# A helical minibinder on an MmcQ/YjbR protein, substitution by substitution

Target, an MmcQ/YjbR family DNA-binding protein from Fimbriimonas ginsengisoli (possibly one domain of it): MDSVNSHFPTIQAHCLSKPNAYEDYPWGDTVWKVKPKDKIFCFGGVDSDKITVKATQDEQAALTQLPGIVPAPYLARHGWISVDLAEPQNAEMALELIDRSYELVVSPPKKSKVHPQPS

Starting binder, 63 residues: NNEEEDEAIRAFLRFLRYNALYARIAKELAEEEGDDAAFRFYRDLRRQFRASYDYYADLLDRR

Predicted structure:
């Protein structure tokens, strides 16, 4: 039974409460984005018990030790995590994790290095 | 049996959709970093996930 643990209304309302936040449906999947750069700060939670959000690398290292939180594919080096809301503790933390992701997306750490010399 | 196959396709569609979104974010970060090779890699990866999604979504609609 998919969509049984529907945290979606709570997640949706919280994401949309953030300043300049809006909802988009790139393939019928719900994403929440923030203007002016139209960056995604949260997605998932409709037909899946998981949301994906940004954290710092230090926060990711701590959070992924908890059940149901794993590094997001392709985005691990940027602190993104996948959070399974079927874990009640994760569902309780979800709003704080969304707030944190929003803050990081809107105001990236001032050490955003664009290095012309890759290794 | 068709119901089990349809559920497997739906699960795969969710996998494809999330990976396309992961790849989109990775592409945007590569662009911000000026990493052209990573940008092209994730752009192409996202395109591949989208093409596969479209294929299986169409397959599901025809069943």

The site combines target strands carrying K33, K39, I40, F43, T52, W80 and S82 with two loop segments, P26 to D29 and A72 to H78. The binder's helix 1 lies across it, while helix 2 reaches target W27 and Y74. All structures and changes in binding here are computed, not measured. Each step modifies the running best and is compared with it.

## Helix 1 across the strands and loops

Step 1 combines R17T, A23Y and L29Y in helix 1. The predicted verdict is an equivalent binder. Threonine at 17 stays against target W27 and D29 but gives up arginine's salt bridges to D29 and D47. Binder Y23 gains a hydrogen bond to target Y74, and binder Y29 bonds to target K54 and W80, while binder N19 and Y22 lose their hydrogen bonds. Gains and losses may cancel, and the starting design stays.

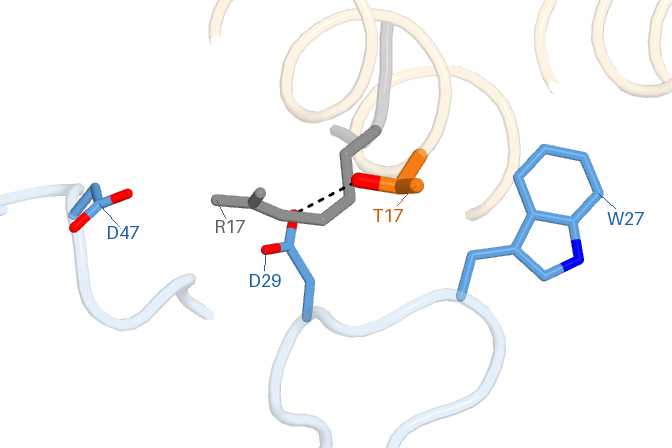
R17T near target W27, D29 and D47, with the old side chain gray, the new one orange and target residues blue. Dashes in these pictures mark polar contacts in a single prediction; the description keeps to bonds found in a majority of the models.

Step 2 makes Y22H, A23T and I25V, and modelled binding moves upward. The smaller histidine keeps tyrosine's hydrogen bond to target T52 and its packing on F43, P73 and Y74, but lets go of A72 and L75. Binder T23 rests on target Y74, which alanine hardly reached. Binder V25 keeps target F43 and L75 without I40 and W80, and binder Y18 finds a hydrogen bond to target S82. Smaller side chains may seat the helix better, though no single substitution can take the credit. All three carry forward.

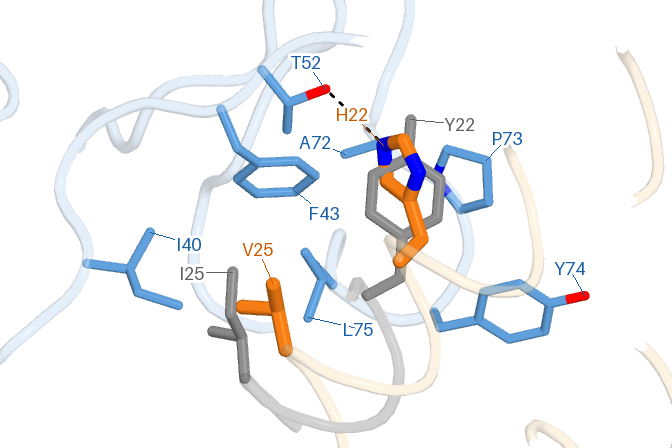
Y22H and I25V among target I40, F43, T52, P73, Y74 and L75.

Step 3 examines Y18F, N19T and E32M, which diminish predicted binding. The variant cannot be placed reliably, so only the old contacts are available. Phenylalanine lacks the hydroxyl that bonded to target S82, threonine replaces the amide that bonded to target Y74, and methionine cannot form a salt bridge with target K39. Any of these could matter.

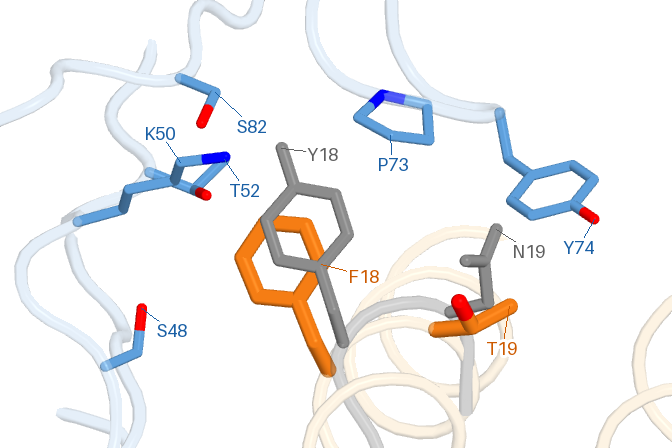
Y18F and N19T near target P73, Y74 and S82.

In step 4, the complex bearing A20M and E33Y is likely looser than with the running best. Methionine lies against target W27, as alanine already did. Tyrosine at 33 trades a salt bridge with target R77 for packing on H78, and binder Y18 loses its bond to target S82. The added bulk apparently fails to repay the polar losses.

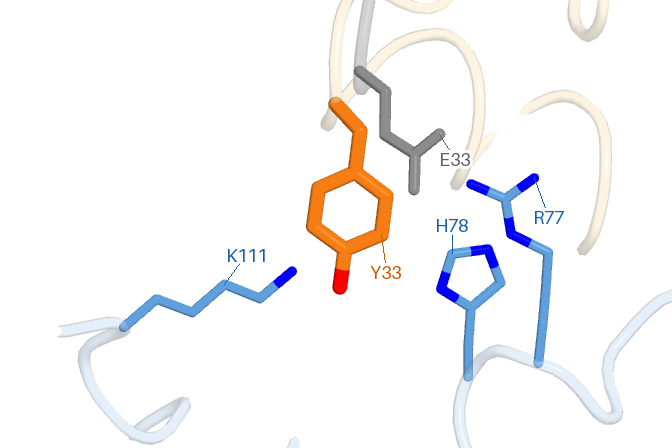
E33Y beside target R77 and H78.

Step 5 is the L21V, E28H and E32V variant. Its computed verdict is an impaired binder, with an uncertain position on the target. Binder L21 had rested on target D29 and F43, and valine is both shorter and less suited to a helix. Binder E28 only grazed target I40, whereas binder E32 paired with target K39, so positions 21 and 32 are the likelier suspects.

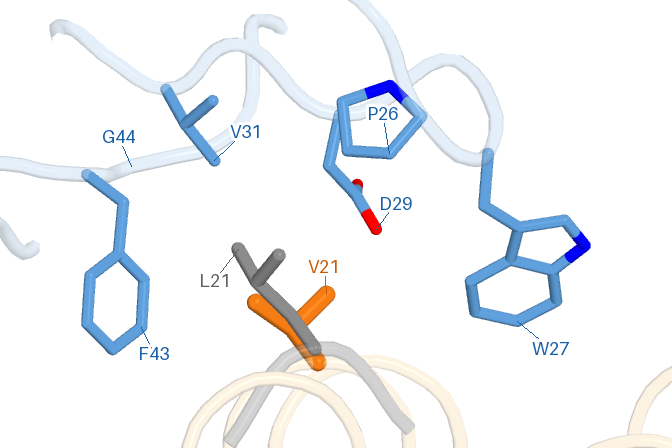
L21V near target W27, D29 and F43.

Step 6 tries R17K alone, and predicted binding moves neither up nor down. Arginine touched target W27 and formed a salt bridge with D29. Lysine leaves W27, still lies against D29 and pairs with D47 instead. Either positive side chain seems to suit this acidic patch. The running best keeps its arginine.

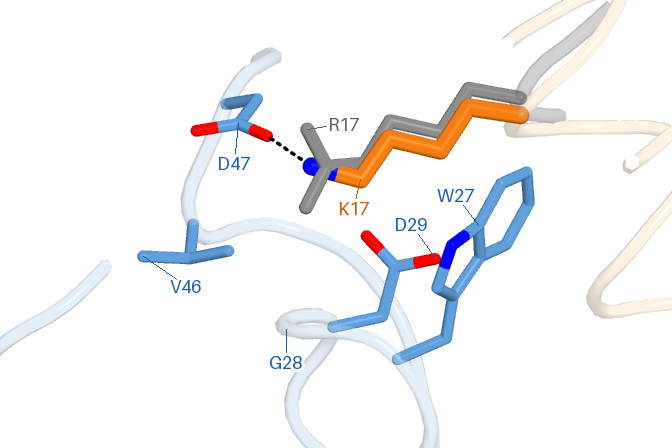
R17K near target W27, D29 and D47.

## Both helices at the W27 and Y74 loops

Step 7 examines L29I with two helix 2 substitutions, Y42F and F49I. Together they enhance predicted binding. Binder I29 keeps leucine's contact with target H78, and binder F42 stays on target Y74 without the hydroxyl. Position 49 switches from target Y74 to W27, and binder H22 also slips off Y74. These modest differences do not explain the gain. The variant becomes the running best.

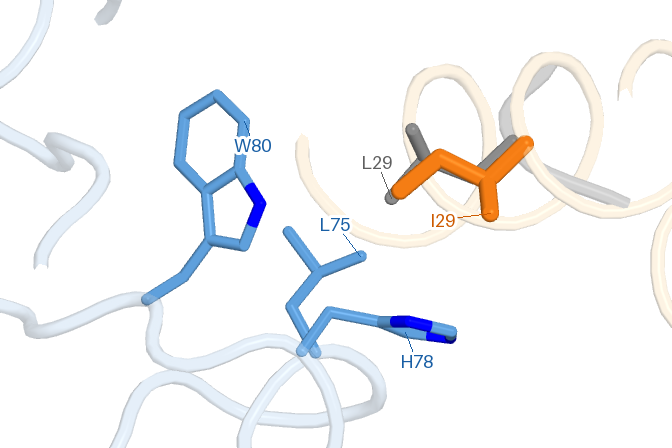
L29I beside target L75, H78 and W80.

With L21A, A26P and R50Q in step 8, the complex is likely much looser, and no dependable arrangement emerges. Alanine removes most of the side chain that covered target F43, and glutamine replaces an arginine that lay against target W27. Binder A26 only brushed target Y74 and L75, but proline lacks a backbone NH and could disrupt helix 1 in mid-interface.

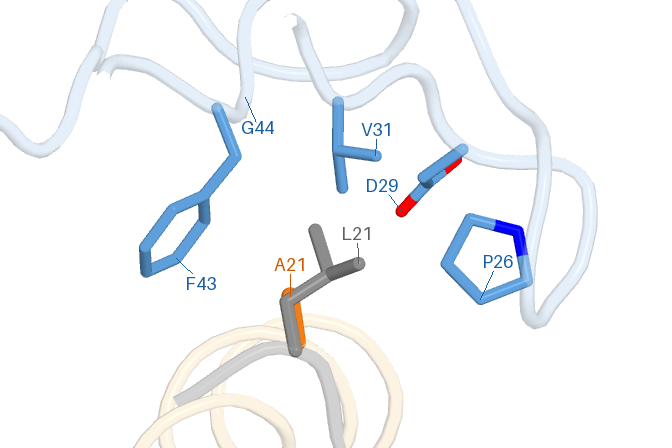
L21A, with the variant laid onto the earlier design's pose, near target P26, D29 and F43.

Step 9 pairs N19H with A26H. The predicted verdict is a severely impaired binder, again without a trustworthy placement. Binder N19 had both packed on and hydrogen-bonded to target Y74, and a ring may not reproduce that geometry. At 26, histidine may crowd the loop that alanine just cleared.

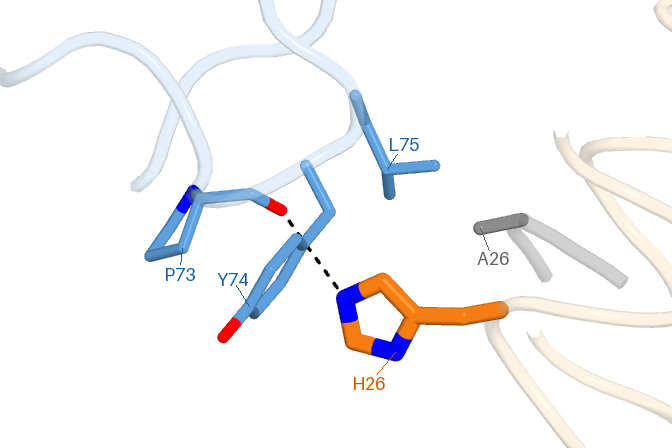
A26H beside target P73, Y74 and L75.

## The K39 edge and the D29 loop

Step 10 isolates E32Q, and modelled binding moves downward. Glutamine still lies along target K39 but replaces the salt bridge with a hydrogen bond to the backbone of target I40. The binder shifts, gaining contacts that include a salt bridge from its E28 to target K33. However, binder R17 loses its pairing with target D29, Y18 leaves target P73, and N19 loses its bond to target Y74. Glutamine is nearly the same shape as glutamate, so the charge probably helps hold the helix in register.

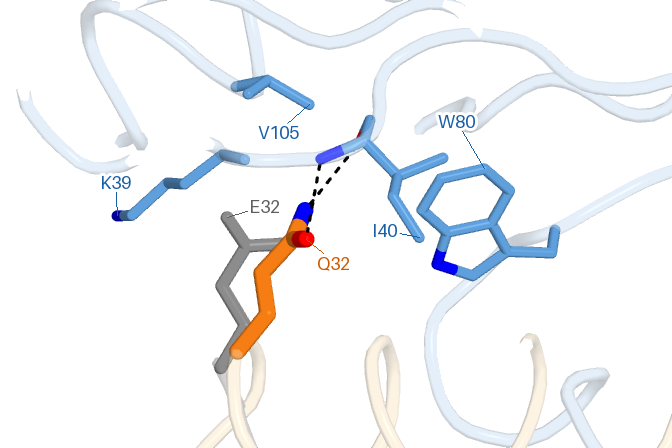
E32Q near target K39, I40 and W80, with the old binder laid onto the new pose.

Step 11 examines R17L, which diminishes predicted binding. Leucine packs against target W27 and D29 but cannot replace arginine's salt bridges to D29 and D47. Hydrocarbon alone seems a poor trade beside these carboxylates. Threonine's tie in step 1 came with other substitutions that may have compensated.

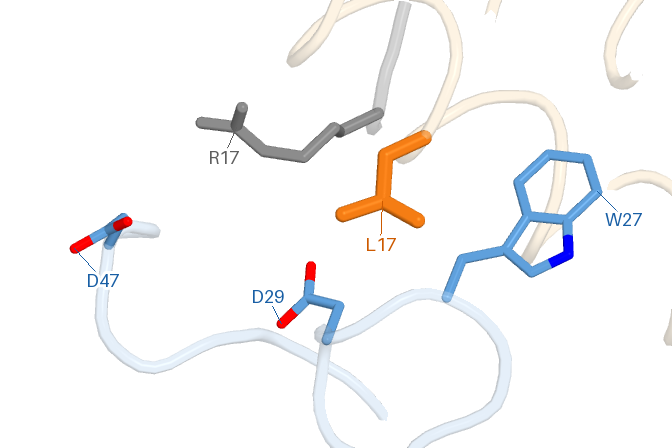
R17L near target W27, D29 and D47.

In step 12, A20V, L21N and E32D give a complex that is likely far looser. Valine loses alanine's steady contact with target W27. Asparagine hydrogen-bonds to target D29 but abandons F43, the aromatic surface that leucine covered. Aspartate keeps the negative charge yet no longer forms the salt bridge with target K39, suggesting that reach matters too. Binder R17 also loses its salt bridge to target D29, so the blame cannot be narrowed.

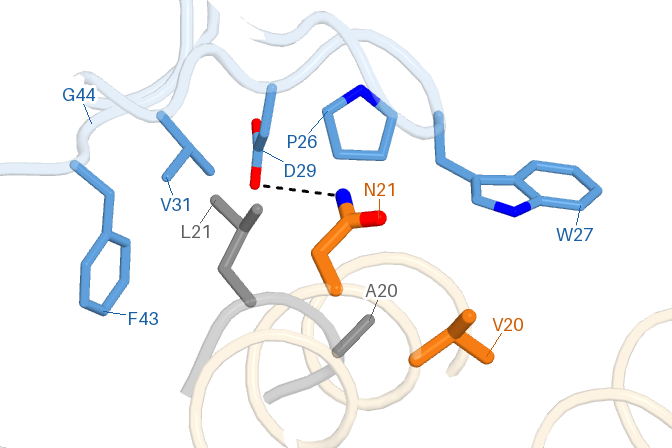
L21N and A20V near target W27, D29 and F43.

Step 13 brings N19Y and R50W. The computed verdict is an impaired binder. Tyrosine packs on target P73 and Y74 but loses asparagine's hydrogen bond. Tryptophan on helix 2 touches target W27 as arginine did, while binder A20 comes away from that ring. The larger aromatics may be displacing useful contacts.

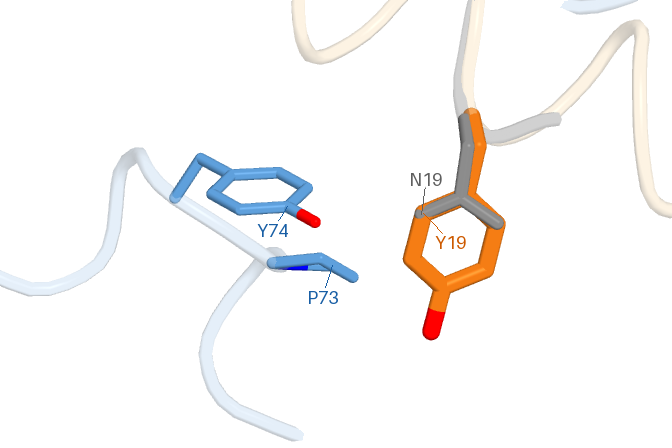
N19Y beside target P73 and Y74.

## Along helix 1 from D29 to I40

Step 14 makes R24Y alone, and predicted binding moves upward. Arginine packed on target P26, and in the starting design it sat near the like-charged target K33. Tyrosine keeps P26, adds I40 and hydrogen-bonds to K33. Binder E28 also settles on target I40, H22 regains target Y74, and I29 takes over target W80 from V25. A neutral ring with a polar tip plausibly suits this mix of nonpolar surface and lysine. R24Y joins the running best.

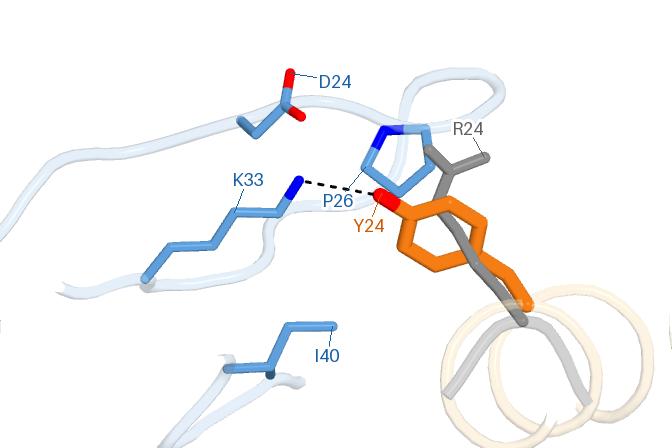
R24Y among target D24, P26, K33 and I40.

Step 15 examines R17K with E32Q, and predicted binding is greatly diminished. Lysine touches target W27 without arginine's salt bridge to D29. Glutamine again exchanges the target K39 salt bridge for a bond to the I40 backbone. Binder E33 pairs with target K54, but binder Y18 loses target P73 and S82, and N19 stops packing on target Y74. The earlier single substitutions make E32Q the stronger suspect.

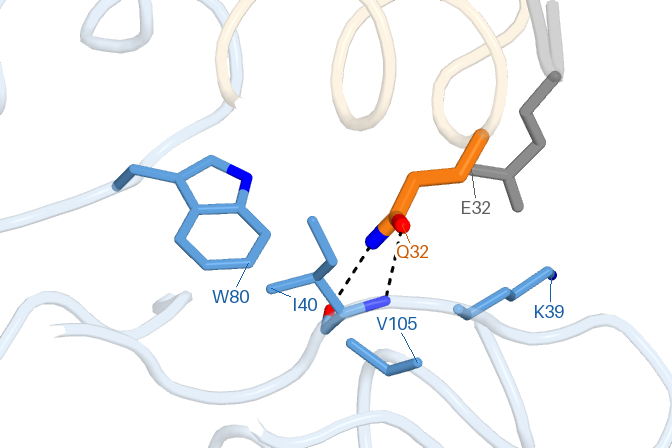
E32Q near target K39, I40 and W80.

Step 16 combines R17K, E32Q and Y53H, and this complex is likely much looser than with the running best. Histidine on helix 2 keeps tyrosine's contact with target W27. Binder K17 pairs with target D47 instead of D29, and binder Q32 again bonds to the target backbone in place of the K39 salt bridge. The binder shifts, losing the hydrogen bonds from its Y18 and N19. The other two substitutions already fare badly without Y53H, so this says little about position 53.

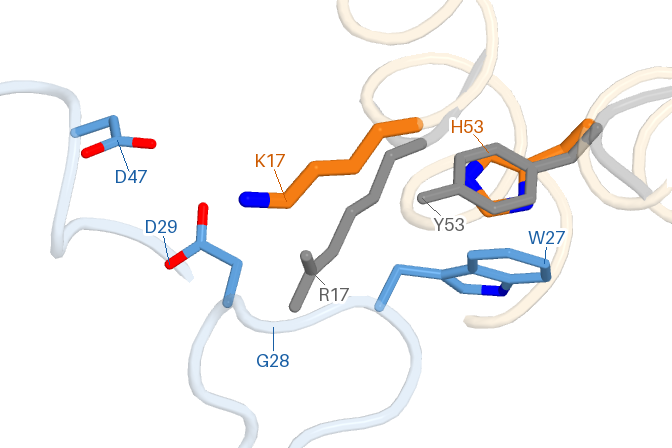
R17K and Y53H near target W27, D29 and D47, with the old binder laid onto the new pose.

Step 17 is the Y18S and E32Q variant. The predicted verdict is a badly impaired binder. Serine keeps a hydroxyl but makes no lasting contact, presumably being too short to reach target P73 and S82. Glutamine repeats its exchange at target K39, and binder L21 and H22 both leave target F43. The centre of the interface appears to loosen, though the two substitutions share the result.

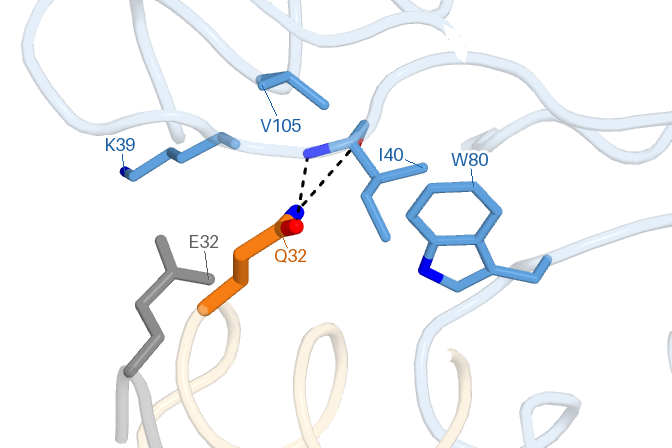
E32Q with target K39, I40 and W80.

Step 18 makes R17Y and H22L, and modelled binding moves sharply downward. Tyrosine packs on target W27 and D29 and bonds to the D29 backbone, but the salt bridge is gone. Leucine touches target F43, P73 and Y74 just as histidine did, while binder Y18 loses target P73 and S82. The lost charge may contribute, and leucine may fit differently from a flat ring despite having the same neighbours.

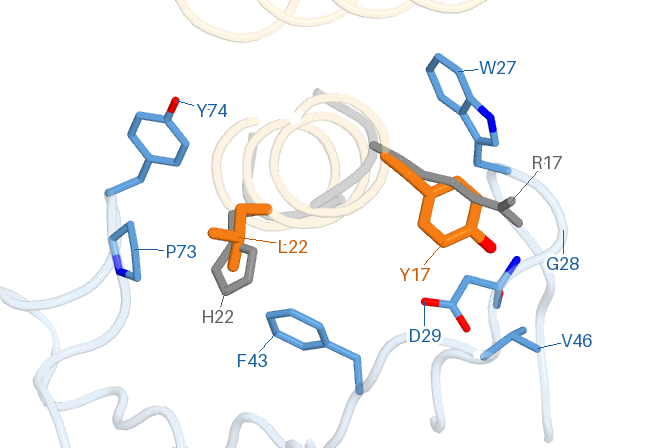
H22L and R17Y near target W27, D29, F43, P73 and Y74.

Step 19 examines R17K with I49F, which enhance predicted binding. Lysine keeps the salt bridge to target D29 and adds a hydrogen bond to the W27 backbone. Isoleucine at 49 no longer had a steady target contact, and the restored phenylalanine only grazes target Y74. The new bond may help, but R17K alone was neutral in an earlier design, so neither substitution can be credited separately. Both are kept.

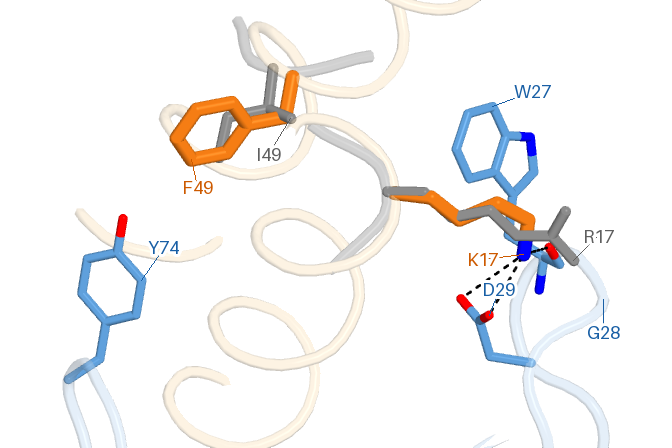
R17K and I49F near target W27, D29 and Y74.

## What this target wants

The best design overall comes from step 19. It has a confidently modelled interface and is predicted to bind far better than the start, differing by R17K, Y22H, A23T, R24Y, I25V, L29I and Y42F.

Final binder: NNEEEDEAIRAFLRFLKYNALHTYVAKEIAEEEGDDAAFRFFRDLRRQFRASYDYYADLLDRR

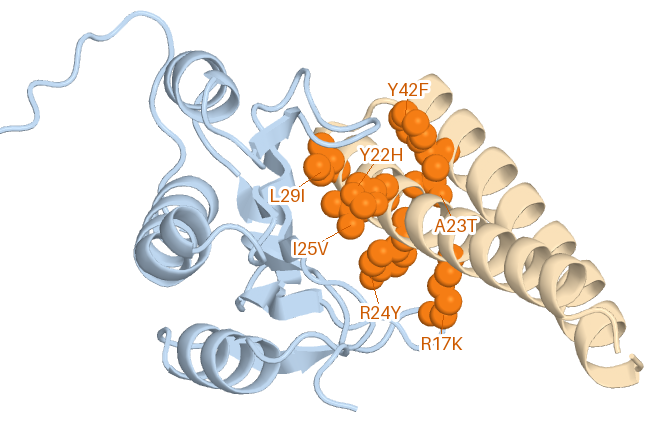
The whole final complex, with the target pale blue, the binder pale orange and side chains that differ from the start as orange spheres.

The predictions favor a helix 1 with suitable charges at both ends of its contact surface: lysine or arginine at binder position 17 beside target D29, and glutamate at 32 beside target K39. Every variant replacing E32 fares worse, although the final model shows it packing on K39 without a clear salt bridge. Between them, the best-isolated gain is tyrosine at 24, which covers target P26 and I40 and bonds to K33.

In the centre, the favored binder residues are L21, H22 and V25 over target F43, with I29 on target H78 and W80. Binder Y18, N19 and T23 meet target P73 and Y74, and alanine remains at 20 and 26. From helix 2, binder F42 and L45 flank target Y74, while R50 and Y53 rest on target W27. These preferences are less certain, because they come from combined substitutions or, for L45, from contacts alone.

The predictions argue against neutralizing or shortening binder E32 and against a purely hydrophobic residue at 17. More tentatively, they disfavor shrinking Y18 or L21, putting rings at 19, and placing proline or bulk at 26. Extra packing is not expected to help much when it costs the polar contacts that appear to position the helix.